Antibody substitutions against ribonuclease P protein

A phenylalanine in a helix near the end of the chain marks this site, which also takes in a proline-rich loop and exposed glutamates. The target is the ribonuclease P protein component from Puniceicoccales, and the binder is an antibody Fv. All structures and effects on binding are computed predictions, not measurements.

Target sequence: MTKGGERFRPGQRLRKSAEFNRPRNLGFTADCAGFVCRILPPMDPEAPPVKRLGLIASRRVGNAVIRNRAKRLLREIFRKNQAALPEACDVIIVVRSSYARYDYHNLEARFLKACKRFAEQ

Starting antibody: VH: QVQLVQSGAEVKKPGASVKVSCKASGYTFTDFYMHWVRQAPGQGLEWMGYIKLKNGDTKYAQNFQDRVTMTRDTSISTAYMELSRLRSDDTAVYYCARGGAGVTIGIMTYWGQGTTVTVSS VL: DIVMSQSPSSLSASVGDRVTITCKSSQSLLKKENNITYLAWYQQKPGKSPKLLIYWASRLNSGVPDRFSGSGSGTDFTLTISSLQPEDFATYYCQQFYKGITFGQGTKLEIK

Computed backbone of the complex, before any changes:
Amino acid sequence: MTKGGERFRPGQRLRKSAEFNRPRNLGFTADCAGFVCRILPPMDPEAPPVKRLGLIASRRVGNAVIRNRAKRLLREIFRKNQAALPEACDVIIVVRSSYARYDYHNLEARFLKACKRFAEQ
Amino acid sequence: QVQLVQSGAEVKKPGASVKVSCKASGYTFTDFYMHWVRQAPGQGLEWMGYIKLKNGDTKYAQNFQDRVTMTRDTSISTAYMELSRLRSDDTAVYYCARGGAGVTIGIMTYWGQGTTVTVSS
Amino acid sequence: DIVMSQSPSSLSASVGDRVTITCKSSQSLLKKENNITYLAWYQQKPGKSPKLLIYWASRLNSGVPDRFSGSGSGTDFTLTISSLQPEDFATYYCQQFYKGITFGQGTKLEIK
Repeated sequence: MTKGGERFRPGQRLRKSAEFNRPRNLGFTADCAGFVCRILPPMDPEAPPVKRLGLIASRRVGNAVIRNRAKRLLREIFRKNQAALPEACDVIIVVRSSYARYDYHNLEARFLKACKRFAEQ
Repeated sequence: QVQLVQSGAEVKKPGASVKVSCKASGYTFTDFYMHWVRQAPGQGLEWMGYIKLKNGDTKYAQNFQDRVTMTRDTSISTAYMELSRLRSDDTAVYYCARGGAGVTIGIMTYWGQGTTVTVSS
Repeated sequence: DIVMSQSPSSLSASVGDRVTITCKSSQSLLKKENNITYLAWYQQKPGKSPKLLIYWASRLNSGVPDRFSGSGSGTDFTLTISSLQPEDFATYYCQQFYKGITFGQGTKLEIK
């Protein structure tokens, strides 16, 4: 049974261009080998606290099937491990073509490390 | 519309306690934190502490740690601040203020109207 | 506790003036890990509750006129009003929320 805090709800998706195009020096960026993880403050401090995710997989990663598989994998990693994030943040993940060289556990461990470094407070 | 409505003015003697209420409306009460901030006549703002409304966890300013208790009743969307062993220098206006979470926790976007507490012998 | 010191304690100014209020913290308010500065500015008129103006040192709260701006990093911060309006006469507070919460002592802005 999935705990309520491990669910990935529709409101947790970044959708708009402005939500992805945040100033480069804002937030935290971690190199997670098969992907880059950027952890940002929420855009609206008045909105209910939520942990949101945006996934970017360019054509360099592969065809549509390969890109969609990468996104599903990283969405699952986020869903299972978002408890390690502060209550309100925006996470942008940029997938690299090398993601497939790493197994789920390795990618997950790197994601968790990034979350913990950001969530130090 | 977000609204915080506080209980009425209080007159107390030294050594007594006071309990101020703050009823919230216009938003999901348990999504946010509630701060208490006081202001003595002609003086500045002094933070007393906060309560996480979802679970009741508190953090108090050091100067109030042994005299303040913050609680909430989620069934009526109401936060409470109780200050014990009152002194004349506790005479102030007491505010509740809604804060965010995580990196927005100290951003107090909505304030109650204030409750005047007068402590005199 | 992080001490917040405001300057000046009070000032007089005329409608249309450019006004600058400063705030210093006893410790850096910048968290390097997320590049966020944990500073906010509030406005308070006599007999009224405080009103949020600026958060994270430089971000305007929704509905705040753009004549207000905040700047600074680390320990030194400013609130600027580019062209003072009659409704801007008030007391202004800076506030840190990096470790606990503390307010500056306030700056009273009066009409000349």

Numbering runs sequentially along each chain. Antibody residues are marked heavy or light, and unmarked residues belong to the target.

What does light Lys31→Tyr do in CDR-L1? It scores above the start and becomes the current lead. Lysine only grazes Phe118, Glu120 and Gln121, whereas tyrosine hydrogen-bonds to the backbone of Arg117 and Glu120 and rests against Glu120 and Gln121. Light Glu33 also gains a salt bridge to Arg117. A closer fit to the target's tail probably explains the gain.

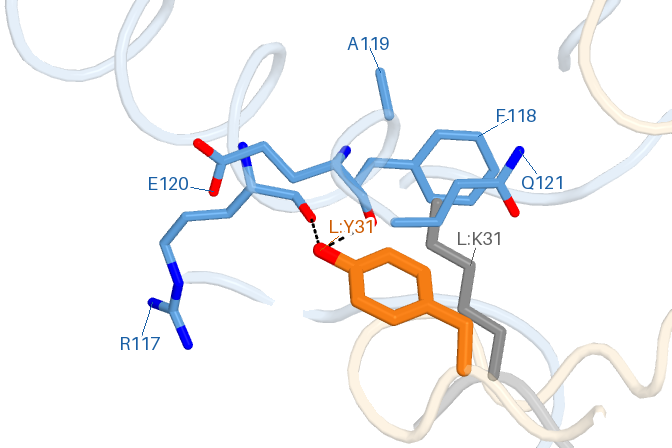
Light Lys31→Tyr beside Arg117 through Gln121, with the old side chain gray, the new one orange and target residues blue. Here and below, any dashes link polar atoms that lie close in one sampled model; a bond that most other predictions lack is treated as absent in the text.

How does light Trp56→Leu/Tyr98→Ser fare? It ranks lower and is set aside. In CDR-L2, leucine keeps tryptophan's contact with Pro41 but misses Pro42, while in CDR-L3, serine gives up tyrosine's contact with Gln121. Losing either aromatic surface could be responsible.

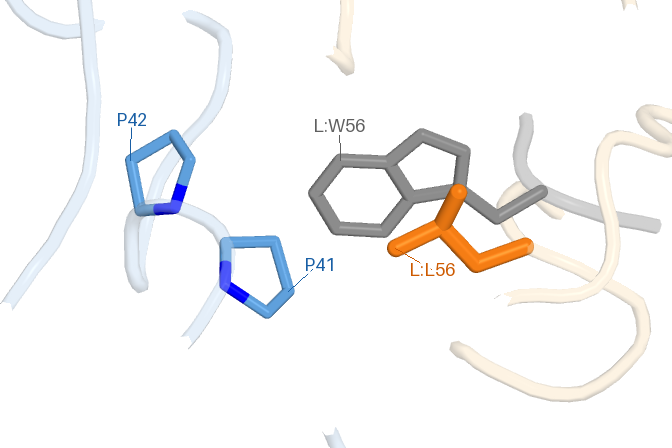
Light Trp56→Leu beside Pro41 and Pro42.

What follows from heavy Phe32→Tyr in CDR-H1? The candidate scores about level with the current lead, so phenylalanine stays. Tyrosine still lies against Pro48 and Pro49, but trades contact with Ala47 for a hydrogen bond to the Glu46 backbone. Light Tyr31 also loses Gln121, and these changes may cancel out.

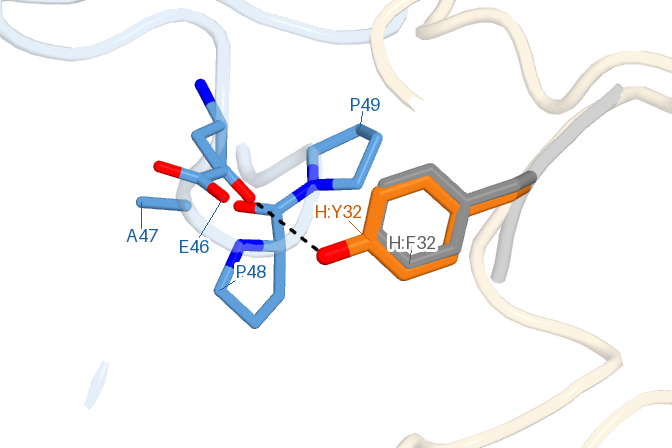
Heavy Phe32→Tyr beside Glu46 through Pro49.

And heavy Tyr33→Lys/Ala101→Leu? The pair is predicted to destabilize the complex and is dropped. Lysine replaces tyrosine's hydrogen bond and packing at Glu87 with a salt bridge, but heavy Lys52 loses its own bridge there. In CDR-H3, leucine keeps Pro49 and exchanges Glu87 for Pro48 and Ala88. The added charge may merely displace an existing partner.

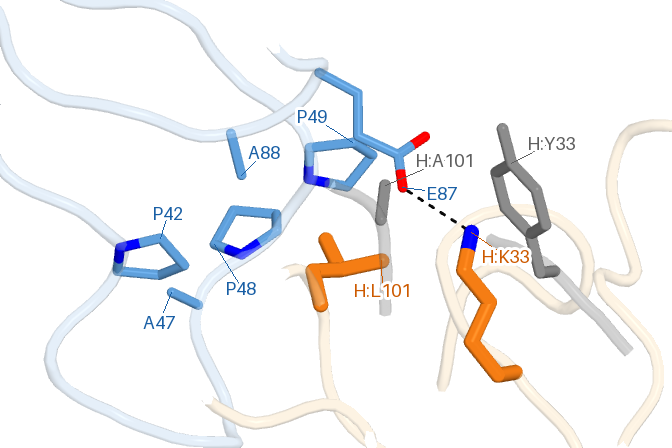
Heavy Tyr33→Lys/Ala101→Leu with Pro48, Pro49, Glu87 and Ala88.

Where does light Tyr98→Pro rank? Lower than the current lead, which stands. Like serine before it, proline makes no lasting contact where tyrosine meets Gln121. This suggests that the ring is useful, although proline may also reshape the loop.

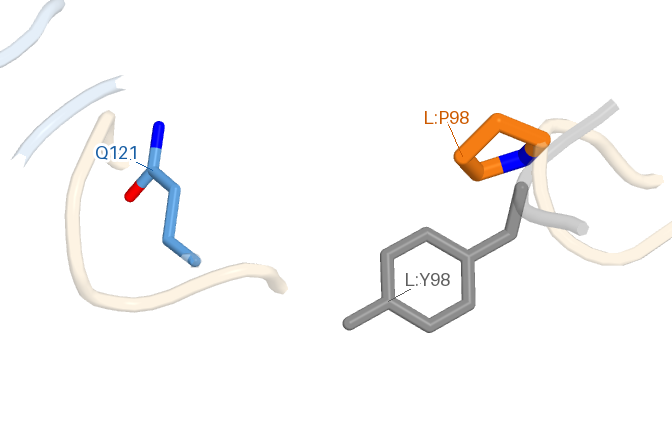
Light Tyr98→Pro near Gln121.

What happens with light Tyr31→Lys/Glu33→Asp? It scores far below the current lead and is discarded. Both new side chains touch Gln121, but tyrosine's hydrogen bonds to the Arg117 and Glu120 backbone vanish, as does glutamate's salt bridge to Arg117. Aspartate has the same charge but may be too short to reach.

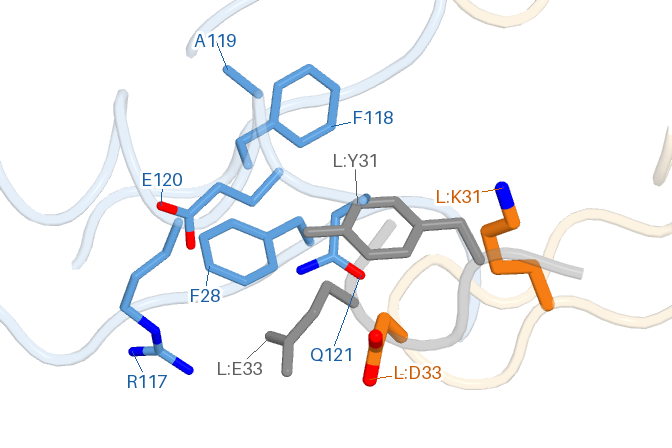
Light Tyr31→Lys/Glu33→Asp with Phe28 and Arg117 through Gln121.

How does heavy Thr104→Tyr/light Tyr31→Arg compare? It is more likely to bind, by the model, and both substitutions carry forward. Threonine in CDR-H3 simply touches Pro42 and Pro45. Tyrosine adds packing against Asp44 and hydrogen bonds to the backbone of Pro42, Met43 and Asp44. Arginine, meanwhile, leans on Phe118 and bonds to its backbone, replacing the bonds to Arg117 and Glu120. This candidate alone cannot apportion the credit.

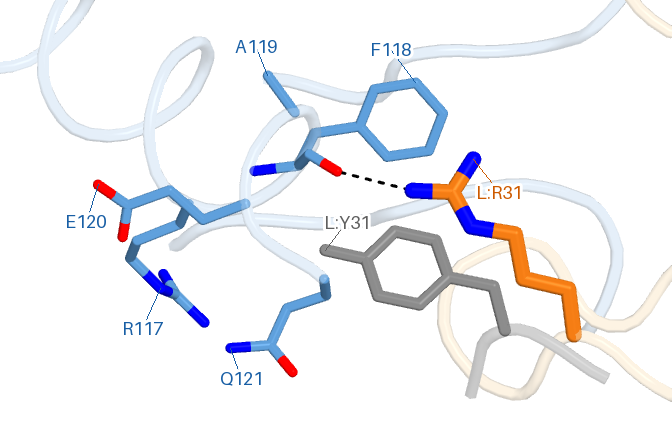
Light Tyr31→Arg beside Arg117 through Gln121.

What about light Glu33→Val? It ranks higher and becomes the current lead. By now the glutamate lies against Phe118 and Gln121, without its earlier salt bridge. Valine contacts Phe28 and Phe118, and a nonpolar side chain plausibly suits these rings better than a charge does, even though light Arg31 stops packing against Phe118.

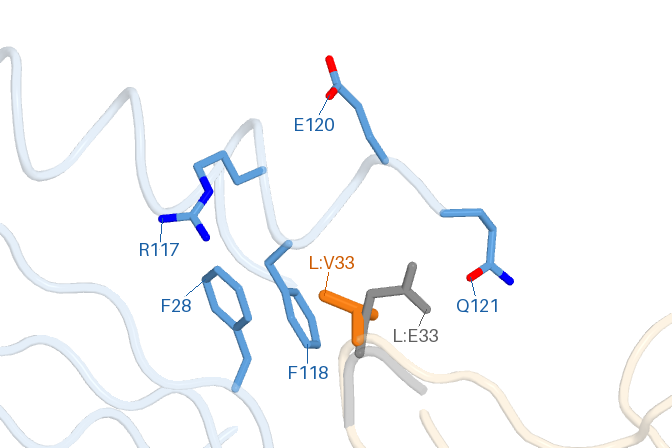
Light Glu33→Val with Phe28, Phe118 and Gln121.

What is the effect of heavy Asp31→Val/Phe32→Leu? The candidate is far less likely to bind, by the model, and is not kept. Valine touches Pro48 where aspartate touches Pro49, and leucine only skims Glu46 and Ala47, against which phenylalanine sits. Hydrogen bonds from heavy Gly102, Tyr104 and Tyr110 are lost, though heavy Thr109 gains one, so the disturbance seems to spread into CDR-H3.

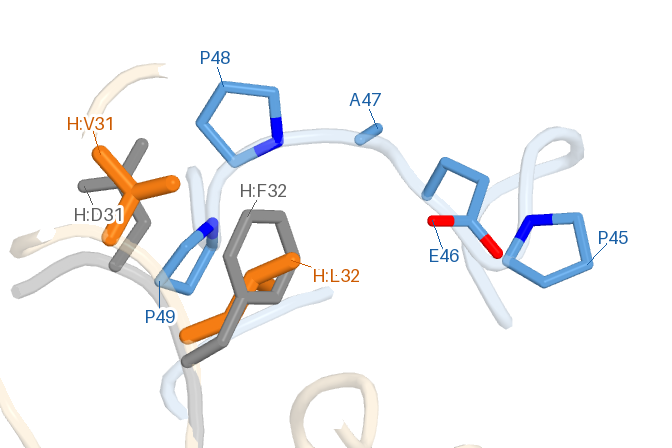
Heavy Asp31→Val/Phe32→Leu beside Pro45 through Pro49.

How does heavy Tyr104→Asn/light Asn35→Gln score? Below the current lead, which is retained. The new asparagine keeps the Pro42 backbone bond and the Pro45 contact but loses tyrosine's other contacts with that loop. Glutamine touches Asn25 without the former hydrogen bond to its backbone. Either loss could matter.

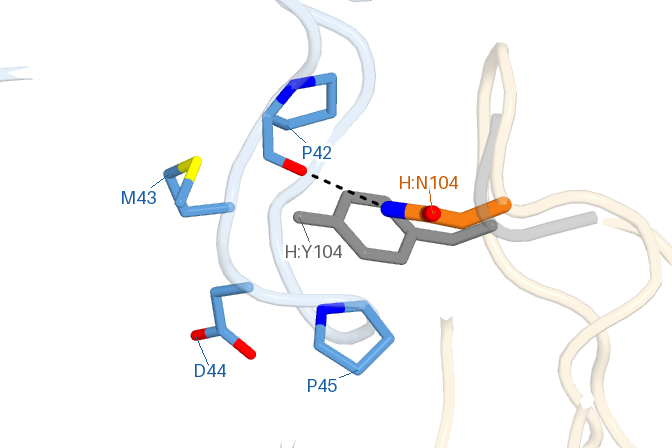
Heavy Tyr104→Asn beside Pro42 through Pro45.

What comes of heavy Lys52→Asn in CDR-H2? The ranking hardly moves, and lysine stays. Its salt bridge to Glu87 disappears, and asparagine finds no stable partner. The bridge seems dispensable, perhaps because heavy Tyr33 and Gly102 also hydrogen-bond to that glutamate.

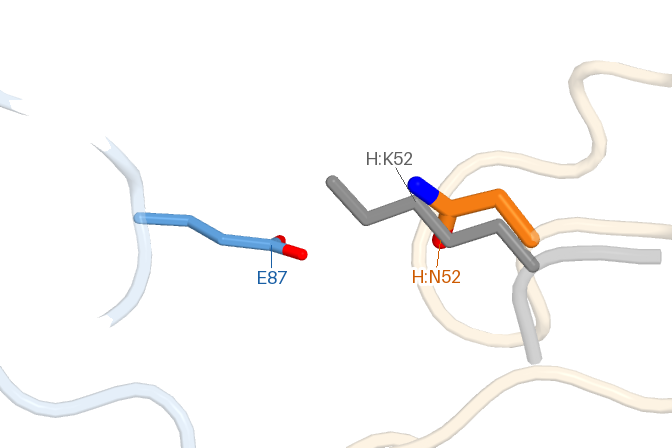
Heavy Lys52→Asn near Glu87.

And heavy Gly102→Ala/light Tyr55→Phe? It ranks about the same and is not adopted. Alanine preserves the backbone hydrogen bond to Glu87 and adds contact with Ala88, while phenylalanine, in the framework, retains little of tyrosine's contact with Pro45. The effects may be small or may offset each other.

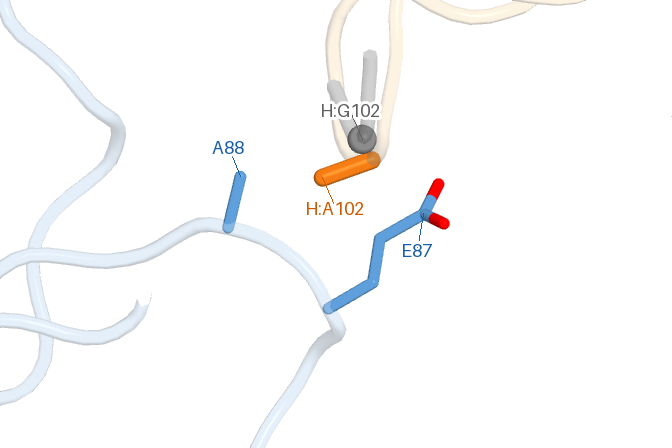
Heavy Gly102→Ala beside Glu87 and Ala88.

What does heavy Tyr104→Thr do by itself? It is predicted to destabilize the complex, so tyrosine remains. Threonine reaches only Pro45, giving up the packing and backbone hydrogen bonds along Pro42 to Asp44. This reversal isolates the position and suggests that tyrosine's reach contributes to the earlier paired gain.

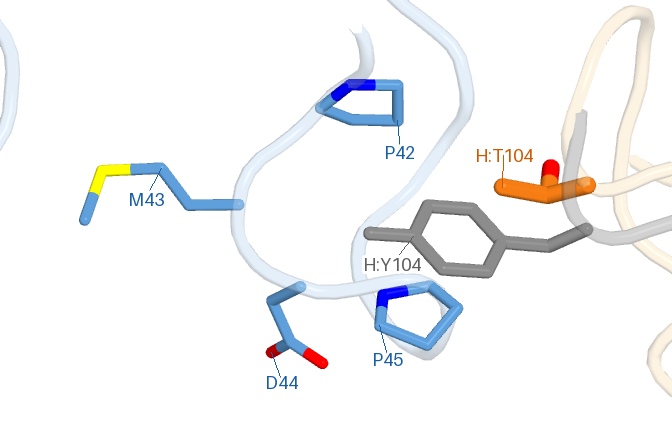
Heavy Tyr104→Thr beside Pro42 through Pro45.

Where does heavy Val103→Phe/light Asn34→Asp land? It scores above the current lead and replaces it. Valine touches only Pro41, whereas phenylalanine spans Leu40, Pro41 and Phe118. Aspartate keeps asparagine's backbone-to-backbone bond with Gly27 and its packing against Gly27 and Phe118. The wider nonpolar contact is a plausible cause, but neither substitution is tested alone.

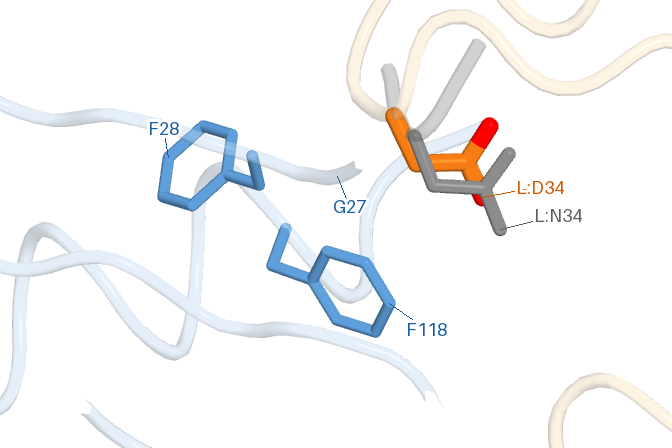
Light Asn34→Asp with Gly27, Phe28 and Phe118.

How does light Asp34→Glu fare? It scores about level, and aspartate is kept. The contacts with Gly27 and Phe118 persist. Since the hydrogen bond joins the two backbones, a slightly longer side chain probably matters little.

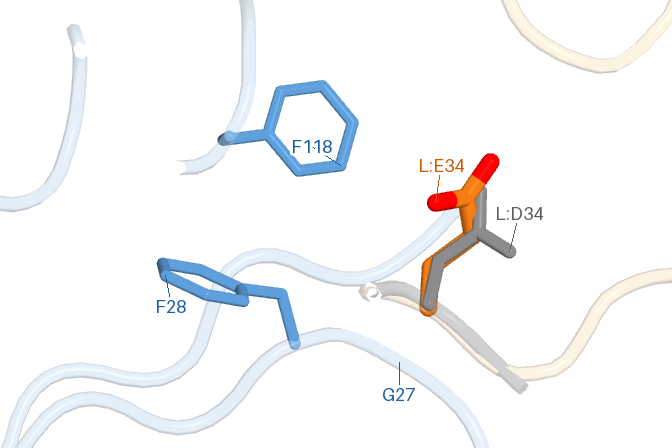
Light Asp34→Glu with Gly27, Phe28 and Phe118.

What happens with heavy Ala101→Arg/Phe103→Leu? It ranks far lower and is dropped. Arginine keeps alanine's contact with Pro49 and forms a salt bridge to Glu87, but heavy Tyr33 and Gly102 lose their hydrogen bonds to that glutamate. Leucine holds Pro41 while losing Leu40 and Phe118. Crowding at one position and underfilling at the other may both contribute.

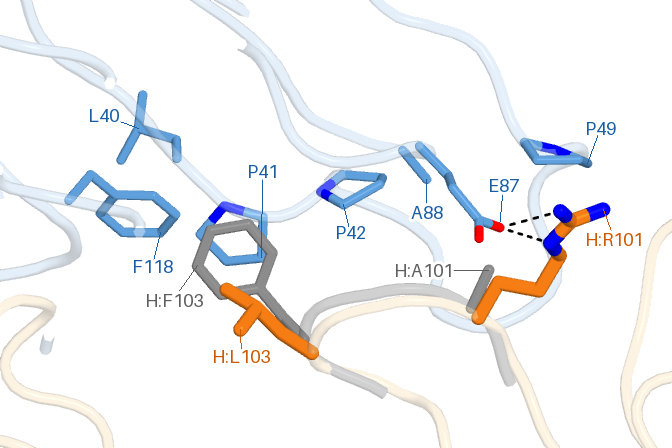
Heavy Ala101→Arg/Phe103→Leu with Leu40, Pro41, Pro49, Glu87 and Phe118.

Which design ranks highest overall? It carries heavy Val103→Phe/Thr104→Tyr and light Lys31→Arg/Glu33→Val/Asn34→Asp. It scores far above the start, and its interface is predicted with confidence.

Final antibody: VH: QVQLVQSGAEVKKPGASVKVSCKASGYTFTDFYMHWVRQAPGQGLEWMGYIKLKNGDTKYAQNFQDRVTMTRDTSISTAYMELSRLRSDDTAVYYCARGGAGFYIGIMTYWGQGTTVTVSS VL: DIVMSQSPSSLSASVGDRVTITCKSSQSLLRKVDNITYLAWYQQKPGKSPKLLIYWASRLNSGVPDRFSGSGSGTDFTLTISSLQPEDFATYYCQQFYKGITFGQGTKLEIK

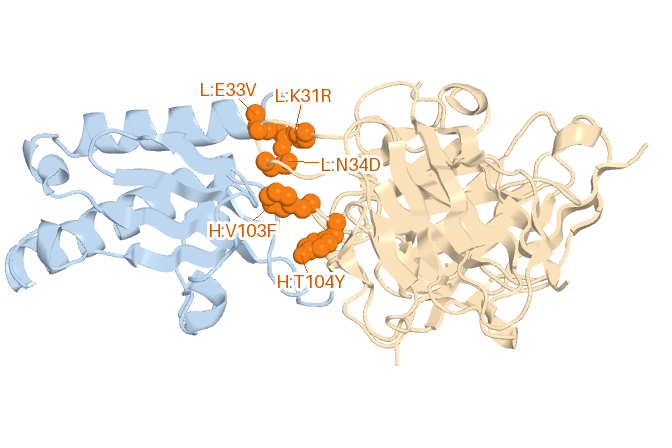
The whole final complex, with the target pale blue, the antibody pale orange and side chains that differ from the start as orange spheres.

What does this target want from a binder? The predictions favor tyrosine at heavy 104, to cover the proline-rich loop and hydrogen-bond to its backbone, and a small nonpolar residue at light 33 beside Phe28. At light 31 they favor a side chain that bonds to the backbone of the target's tail, as tyrosine and arginine do. Phenylalanine at heavy 103 spans Leu40, Pro41 and Phe118, though its support, like arginine's, comes from paired substitutions.

Around these, the modelled interface uses heavy Tyr33 and the heavy Gly102 backbone at Glu87, heavy Arg98 and Tyr110 at Glu46, and the light 34 backbone at Gly27. The predictions favor keeping tyrosine at light 98 and, on paired evidence only, avoiding bulk at heavy 101 and leucine in place of the rings at heavy 32, heavy 103 and light 56. Candidates that gain a salt bridge to Glu87 while losing its existing partners rank lower.